Shaping a minibinder for a colicin immunity protein

The target is a colicin immunity protein from the Rhizobium/Agrobacterium group, or possibly one domain of it.

Target sequence: MSIYGHWEVHVDAEDFFRMKRISITPDAAVEVCRLATERGLLISRIEGGLGDARGFESRLDCIWDGDDPPVDCHRMHQNNFHAATYVREKAGSHNAFVILAVPFDRTG

Starting binder, 92 residues: QPFVFYFRPETLLESFYTYLERRAERYPGLRFDRDTGELSKDPEEVPEDKRAKVERIVAVHSERYGEVLRAYRSGDGEAVYAEAREIIRAFR

Structure prediction before any mutation:
Amino acid sequence: MSIYGHWEVHVDAEDFFRMKRISITPDAAVEVCRLATERGLLISRIEGGLGDARGFESRLDCIWDGDDPPVDCHRMHQNNFHAATYVREKAGSHNAFVILAVPFDRTG
Amino acid sequence: QPFVFYFRPETLLESFYTYLERRAERYPGLRFDRDTGELSKDPEEVPEDKRAKVERIVAVHSERYGEVLRAYRSGDGEAVYAEAREIIRAFR
Repeated sequence: MSIYGHWEVHVDAEDFFRMKRISITPDAAVEVCRLATERGLLISRIEGGLGDARGFESRLDCIWDGDDPPVDCHRMHQNNFHAATYVREKAGSHNAFVILAVPFDRTG
Repeated sequence: QPFVFYFRPETLLESFYTYLERRAERYPGLRFDRDTGELSKDPEEVPEDKRAKVERIVAVHSERYGEVLRAYRSGDGEAVYAEAREIIRAFR
């Protein structure tokens, strides 16, 4: 199932926390990874690609999988730091990102 | 204005091969042929402590790569993405 409904690449990290099924700029993605920790969220997946006014083109050479919950706060912080590092590393060749974040203490 | 999530088969296959090429370099004895998309092992070069991992990677690739190619040839980018993703998971 492909992801639909993204109208533009969002520049504001707060849009990520308010909305579903959006793509965001590299700078916003780094900020999302940073802010996720203080919100109790573990970054579980990052996909990068090429976004434009018409959509988001997925690329398989920019996929990052994070830790699985539950984790403790220290591991959540380390995970999210590595996620941000990955985004920065890929930002030169990918201009849009889709992120999945889940509660760090989620069981099941 | 509607937003479209693209699964273009050509882009997906090219980026999948790029992924395989880069990751195979991290496993002694694991060989990736970019011309064919085939993944194989040289048993003499695979370290004993990595043998099970390399065998699993090659097995998953062998199991699913046929479907990646069939999806690619039929222009089904969503299927290319889905099948290639399962191969990528074997490196985890």

The site centres on the target strand carrying F56 and E57 and the following loop, S58 to D61. It combines exposed backbone with hydrophobic side chains (F56, L60 and nearby I63) and a scattering of charges. The binder pairs its first strand with the target strand and sets helices 1 and 3 around target L60. All structures and binding effects here are computed, not measured, and may be mistaken. Each step alters the parent sequence, meaning the best design so far.

Is the binder improved by F7->I + A84->L? It appears not; predicted binding worsens greatly. Binder F7, in a loop, rests on target S58, while A84 in helix 3 just grazes target L60. The variant cannot be placed reliably on the target. Losing the ring or crowding the helix face could be responsible, but the two are not separated here.

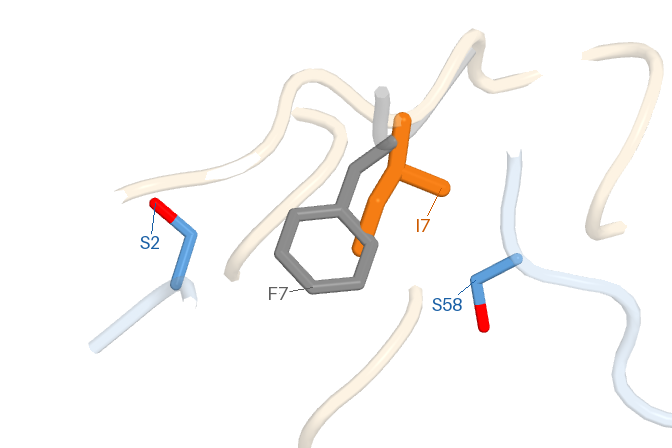
F7->I near target S2 and S58, with the old side chain gray, the new one orange and target residues blue. The close-ups each come from a single predicted structure, whose polar contacts are dashed; the text counts only contacts that most of the models share.

Is the binder worse than the parent sequence after S15->M + I88->T? Yes, it is predicted to bind far worse. Binder S15 in helix 1 nestles against target R59, L60 and D61 and hydrogen bonds to the L60 backbone, while I88 in helix 3 covers that same leucine. No dependable complex emerges. Methionine cannot supply the hydroxyl, and threonine offers less hydrophobic surface, so either could hurt.

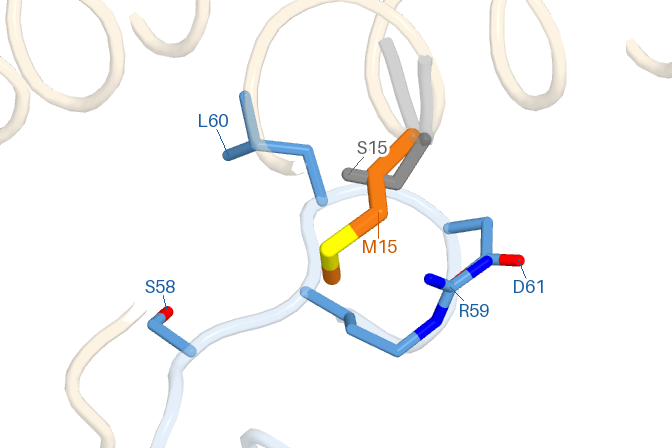
S15->M beside target S58, R59, L60 and D61.

Could F3->L + Y81->P give a tighter hold? No, the modelled hold is much looser. In the parent, loop residue F3 lies against target F56, and Y81 hydrogen bonds to target R45 and E47 while touching L60. The variant's placement is uncertain, but proline cannot make those bonds and may also distort helix 3.

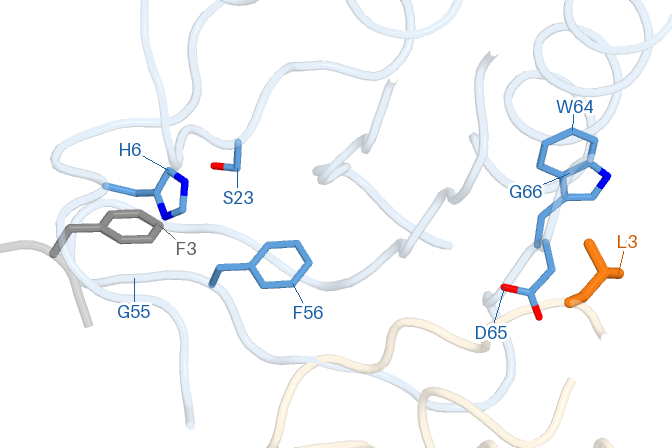
F3->L with target H6, S23, G55 and F56.

Does L12->V improve the binder? It appears not; computed binding weakens. L12 reaches from helix 1 to target S58 and L60, and with valine there is no convincing bound arrangement. This lone change suggests that hydrophobicity is not enough: valine is shorter, and its branching suits a helix less well.

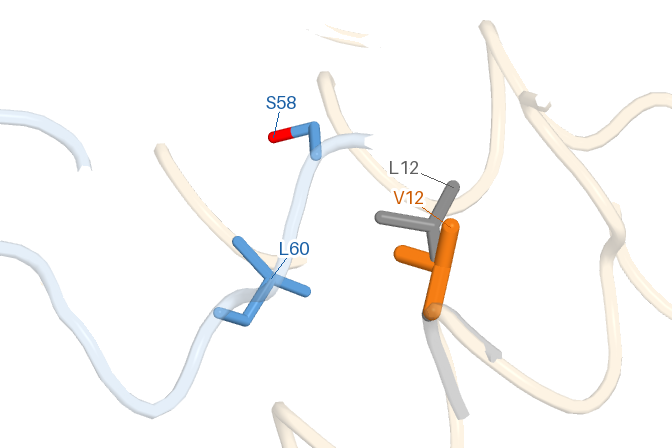
L12->V next to target S58 and L60.

Is binding poorer after F5->P + F7->M + Y81->P? Yes, far poorer in the prediction. Three aromatic side chains disappear, from contacts with target F56, S58 and L60 respectively, and the binder finds no clear position. Prolines in strand 1 and helix 3 may also damage its fold.

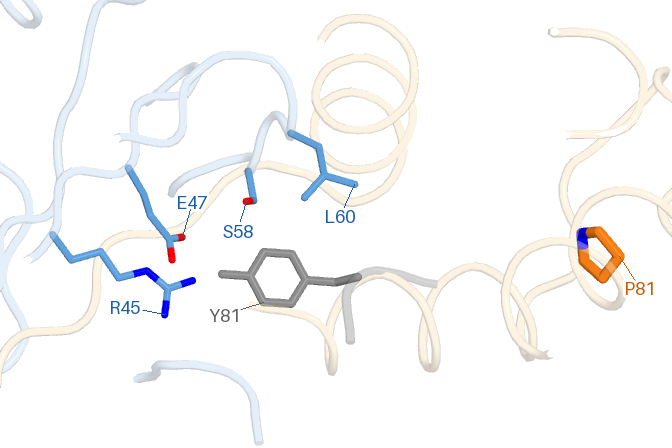
Y81->P among target R45, E47, S58 and L60.

Could S15->A alone tighten the hold? No, a much looser hold is predicted. Only a hydroxyl is removed, yet the complex can no longer be modelled with confidence. Since alanine is small and favors helices, the likeliest cause is loss of the hydrogen bond to the backbone of target L60.

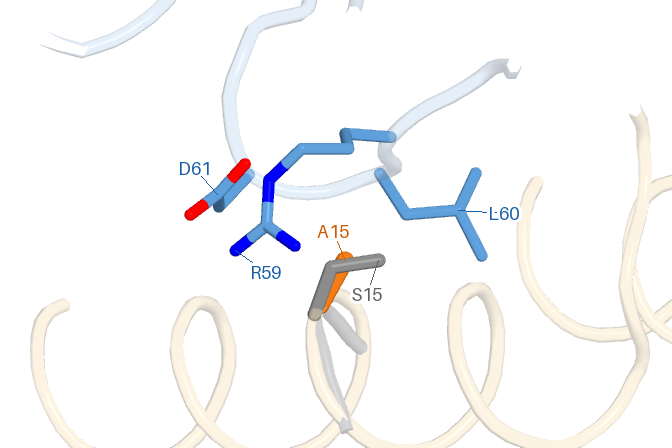
S15->A beside target R59, L60 and D61.

Is the binder improved by S15->A + R85->K? It appears not; predicted binding again falls steeply. R85 in helix 3 leans on target I63, close to the like charge of target R45. Lysine keeps that charge, and the docking remains unresolved. The serine change is damaging enough by itself, so little can be learned about lysine.

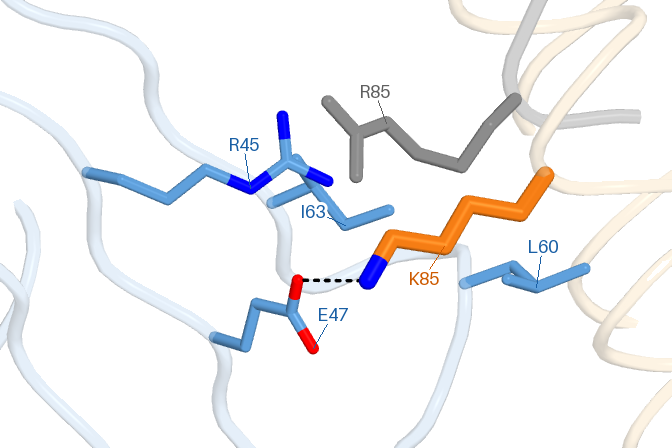
R85->K with target R45, E47, L60 and I63.

Does R8->V + E14->K + E78->P make a worse binder than the parent sequence? Yes, it is expected to bind far worse. Binder R8, in a loop, forms a salt bridge with target E57, and E14 in helix 1 forms another with target R59. The changes remove one charge and reverse the other. Binder E78 has no lasting contact, though proline could disturb helix 3. Without a trustworthy structure, all three remain suspects.

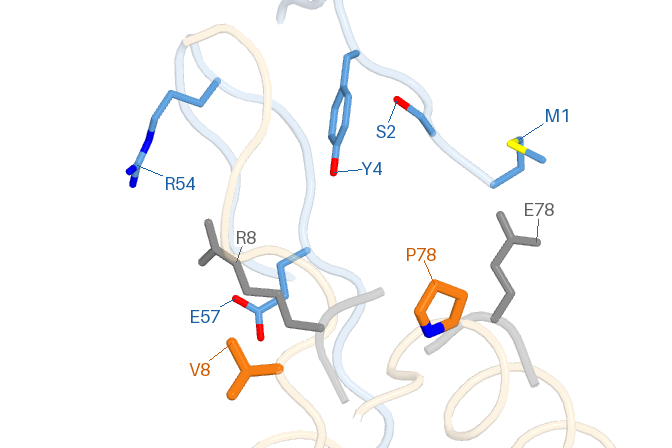
R8->V + E78->P, with target Y4, R54 and E57 among the residues drawn.

Could Y6->R + E83->I give a tighter hold? Yes, the predicted hold is tighter, and this becomes the parent sequence. Y6 in strand 1 lies along target R54 to E57. Arginine keeps the backbone pairing with target F56 and S58, adding a salt bridge to D52 and a hydrogen bond to the R54 backbone. Elsewhere, binder R89 pairs with target D65, and binder F5 reaches target V98. Position 83 in helix 3 has no steady contact before or after, so arginine is the more plausible contributor, though it is not tested alone.

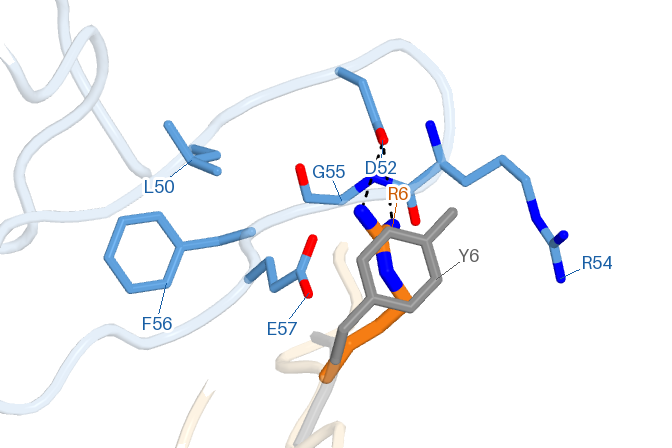
Y6->R alongside target D52, R54, F56 and E57.

Is the new parent improved by F5->R? It appears so; computed binding strengthens, and the change is kept. This strand 1 position trades packing against target F56 and V98 for a salt bridge with target E47 and a hydrogen bond to S58. A long, positive side chain seems to use these polar neighbours in a way that phenylalanine cannot.

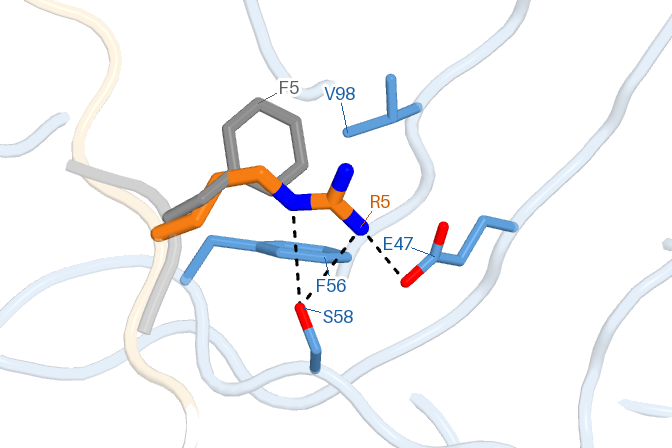
F5->R among target E47, F56, S58 and V98.

Is the binder worse after T11->Y + R85->E + I88->M? Yes, it is predicted to bind worse. In helix 1, tyrosine touches target L50 and E57 but lacks threonine's hydrogen bond to E57. Binder E85 gains a salt bridge with target R45, yet faces the like charge of target D65, which R85 pairs with in the current parent. Binder M88 still meets target L60. The charge reversal may simply exchange one repulsion for another, although the other changes could matter too.

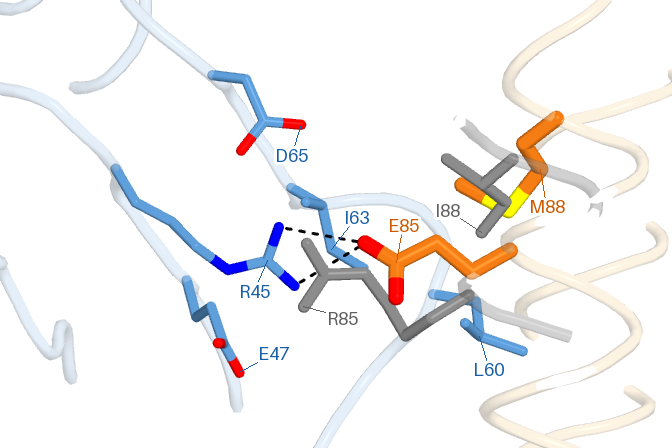
R85->E + I88->M facing target R45, L60, I63 and D65.

Could V4->R + R5->M + R85->P strengthen the hold? No, the computed hold is far looser. V4 in strand 1 touches target H6 and pairs with the F56 backbone, something arginine could in principle also do. However, the salt bridges to target E47 and D65 lose their binder partners, and helix 3 receives a proline. No reliable complex shows which matters most.

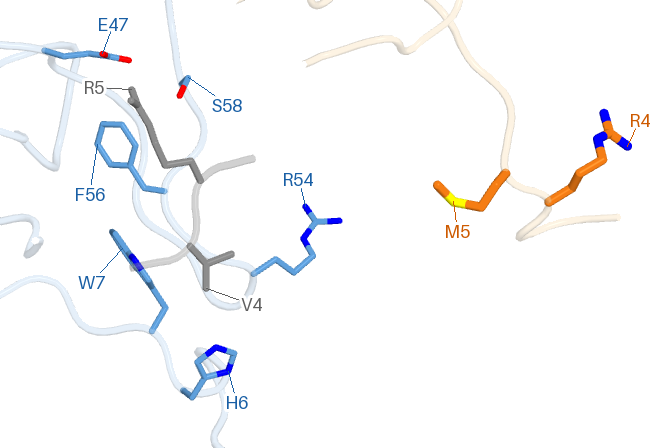
V4->R + R5->M near target H6, W7, E47 and F56.

Does R5->G + Y81->A improve the binder? It appears not; predicted affinity drops sharply. Both original side chains engage target E47 and S58, and Y81 also covers target L60. The binder's position becomes uncertain, plausibly because trimming both leaves a gap and glycine loosens the strand.

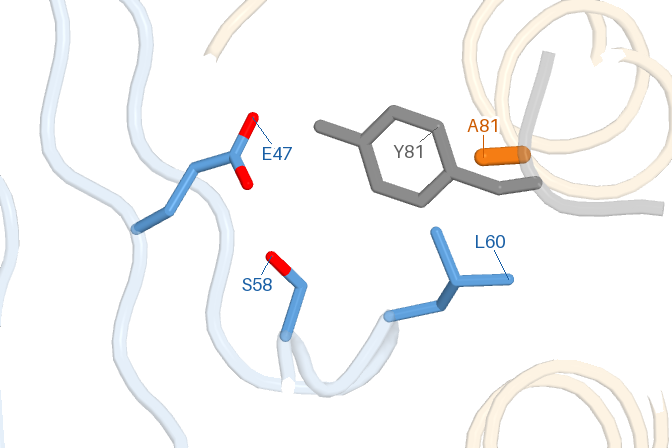
Y81->A opposite target E47, S58 and L60.

Is binding weaker than the parent's after F7->L? Yes, the model has it weaker. Leucine only brushes target S58, where phenylalanine sits firmly, and binder Y81 loses its contact with that serine too. New contacts with target D61 and L60 do not compensate. The larger ring probably helps organize the packing here.

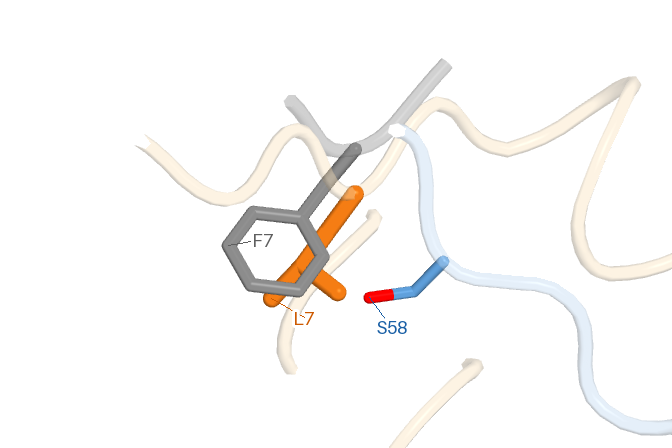
F7->L beside target S58.

Could F3->V + Y81->L + R85->A give a firmer hold? No, a far looser one is expected. In this parent, F3 lies against target R21, I22, F56 and V98. All three replacements are smaller, and they forfeit the hydrogen bond to target E47 and the salt bridge to D65. The losses may add up, but the modelled complex is too uncertain to tell.

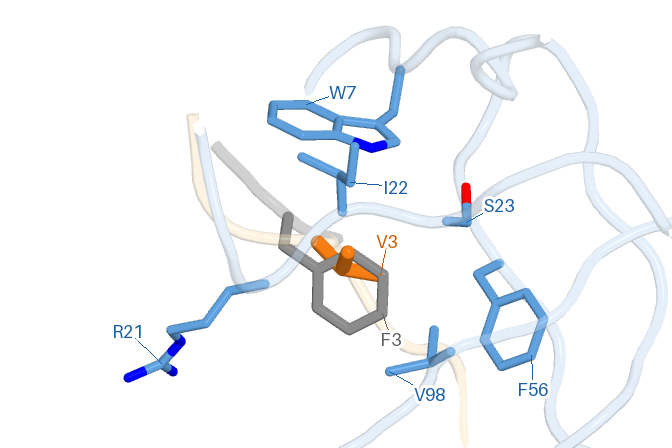
F3->V near target R21, I22, F56 and V98.

Is the binder improved by F3->R + R5->F + T11->E? It appears not; predicted binding is much worse. The binder shifts: R3 forms a salt bridge with target E57, the restored F5 scarcely reaches that residue, and E11 has no stable partner. Binder V4 and R6 lose their backbone bonds to target F56. A new charge pair seems a poor exchange for that strand pairing.

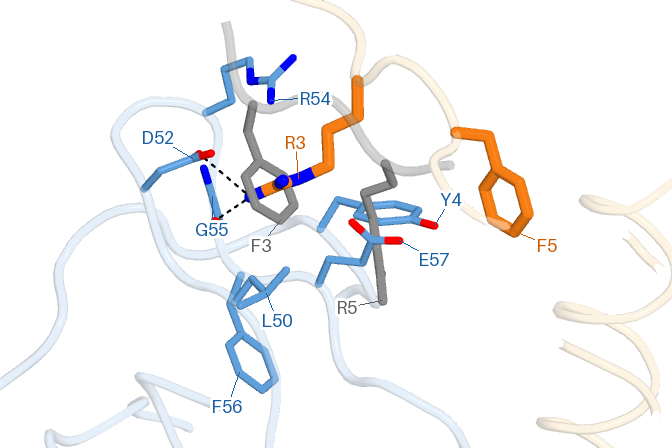
F3->R + R5->F with target D52, R54, F56 and E57.

Is the binder worse after T11->V + R22->E + R85->M? No, it is predicted to bind better, and all three changes are carried forward. In helix 1, V11 keeps the packing against target E57 without the hydrogen bond, and E22 turns a like-charge encounter with target K90 into a salt bridge. Binder M85 stays on target I63, giving up the bridge to D65 but no longer placing a positive charge near R45. Relief of repulsion is a reasonable explanation, though no single change can take the credit.

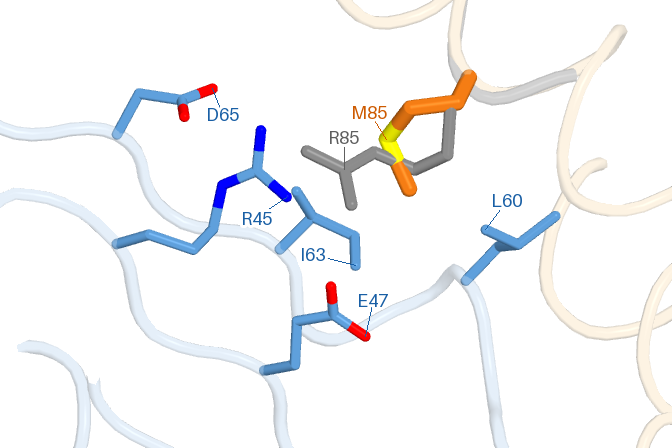
R85->M among target R45, L60, I63 and D65.

Could F3->M tighten the hold? No, the predicted hold stays similar, and the parent sequence is retained. Methionine only skims target F56, whereas phenylalanine also contacts target R21, I22 and V98. The contacts do not explain why this costs so little.

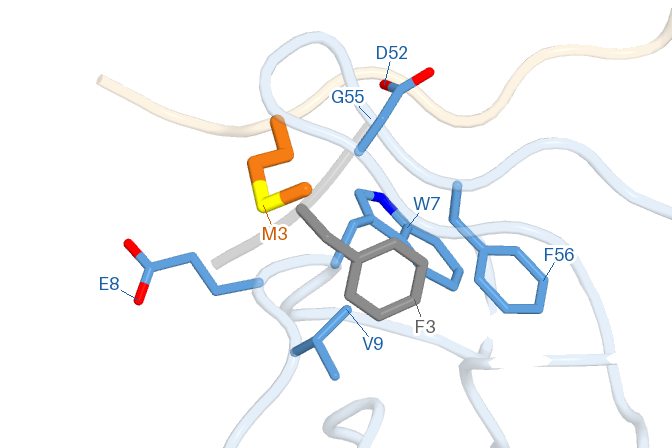
F3->M near target W7, V9, G55 and F56.

The best design overall carries F5->R + Y6->R + T11->V + R22->E + E83->I + R85->M. It is predicted to bind far better than the start, with a confidently modelled interface.

Final sequence: QPFVRRFRPEVLLESFYTYLEERAERYPGLRFDRDTGELSKDPEEVPEDKRAKVERIVAVHSERYGEVLRAYRSGDGEAVYAIAMEIIRAFR

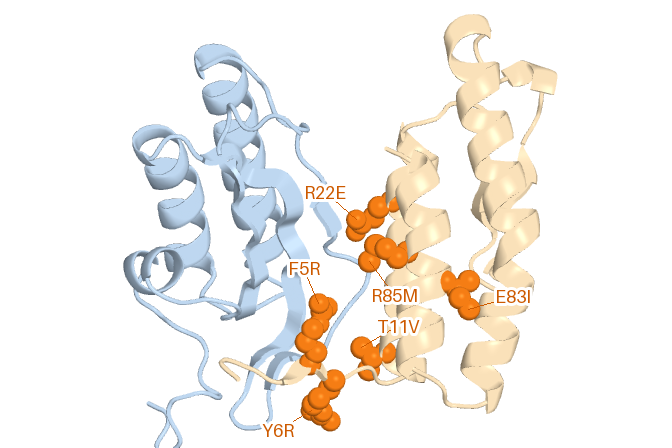
The final complex, with the target pale blue, the binder pale orange and side chains that differ from the start as orange spheres.

The predictions favor a binder whose positions 4 and 6 pair with the backbone of target F56 and S58, and whose L12, F16, Y81 and I88 surround target L60. Single changes give the clearest preferences: a hydrogen-bonding serine at 15, leucine over valine at 12, an aromatic ring over leucine at 7, and arginine at 5 to reach target E47. Position 3 accepts methionine as well as phenylalanine.

Combined changes suggest, less firmly, arginine at 6 (paired first with target D52 and finally with E57), arginine at 8 for target E57, an acid at 22 opposite target K90, tyrosine at 81 to bond with target E47, and a neutral hydrophobic residue at 85, between the opposite charges of target R45 and D65. The predictions argue against prolines in strand 1 or helix 3, smaller side chains around target S58 and L60, and changes that break the strand pairing.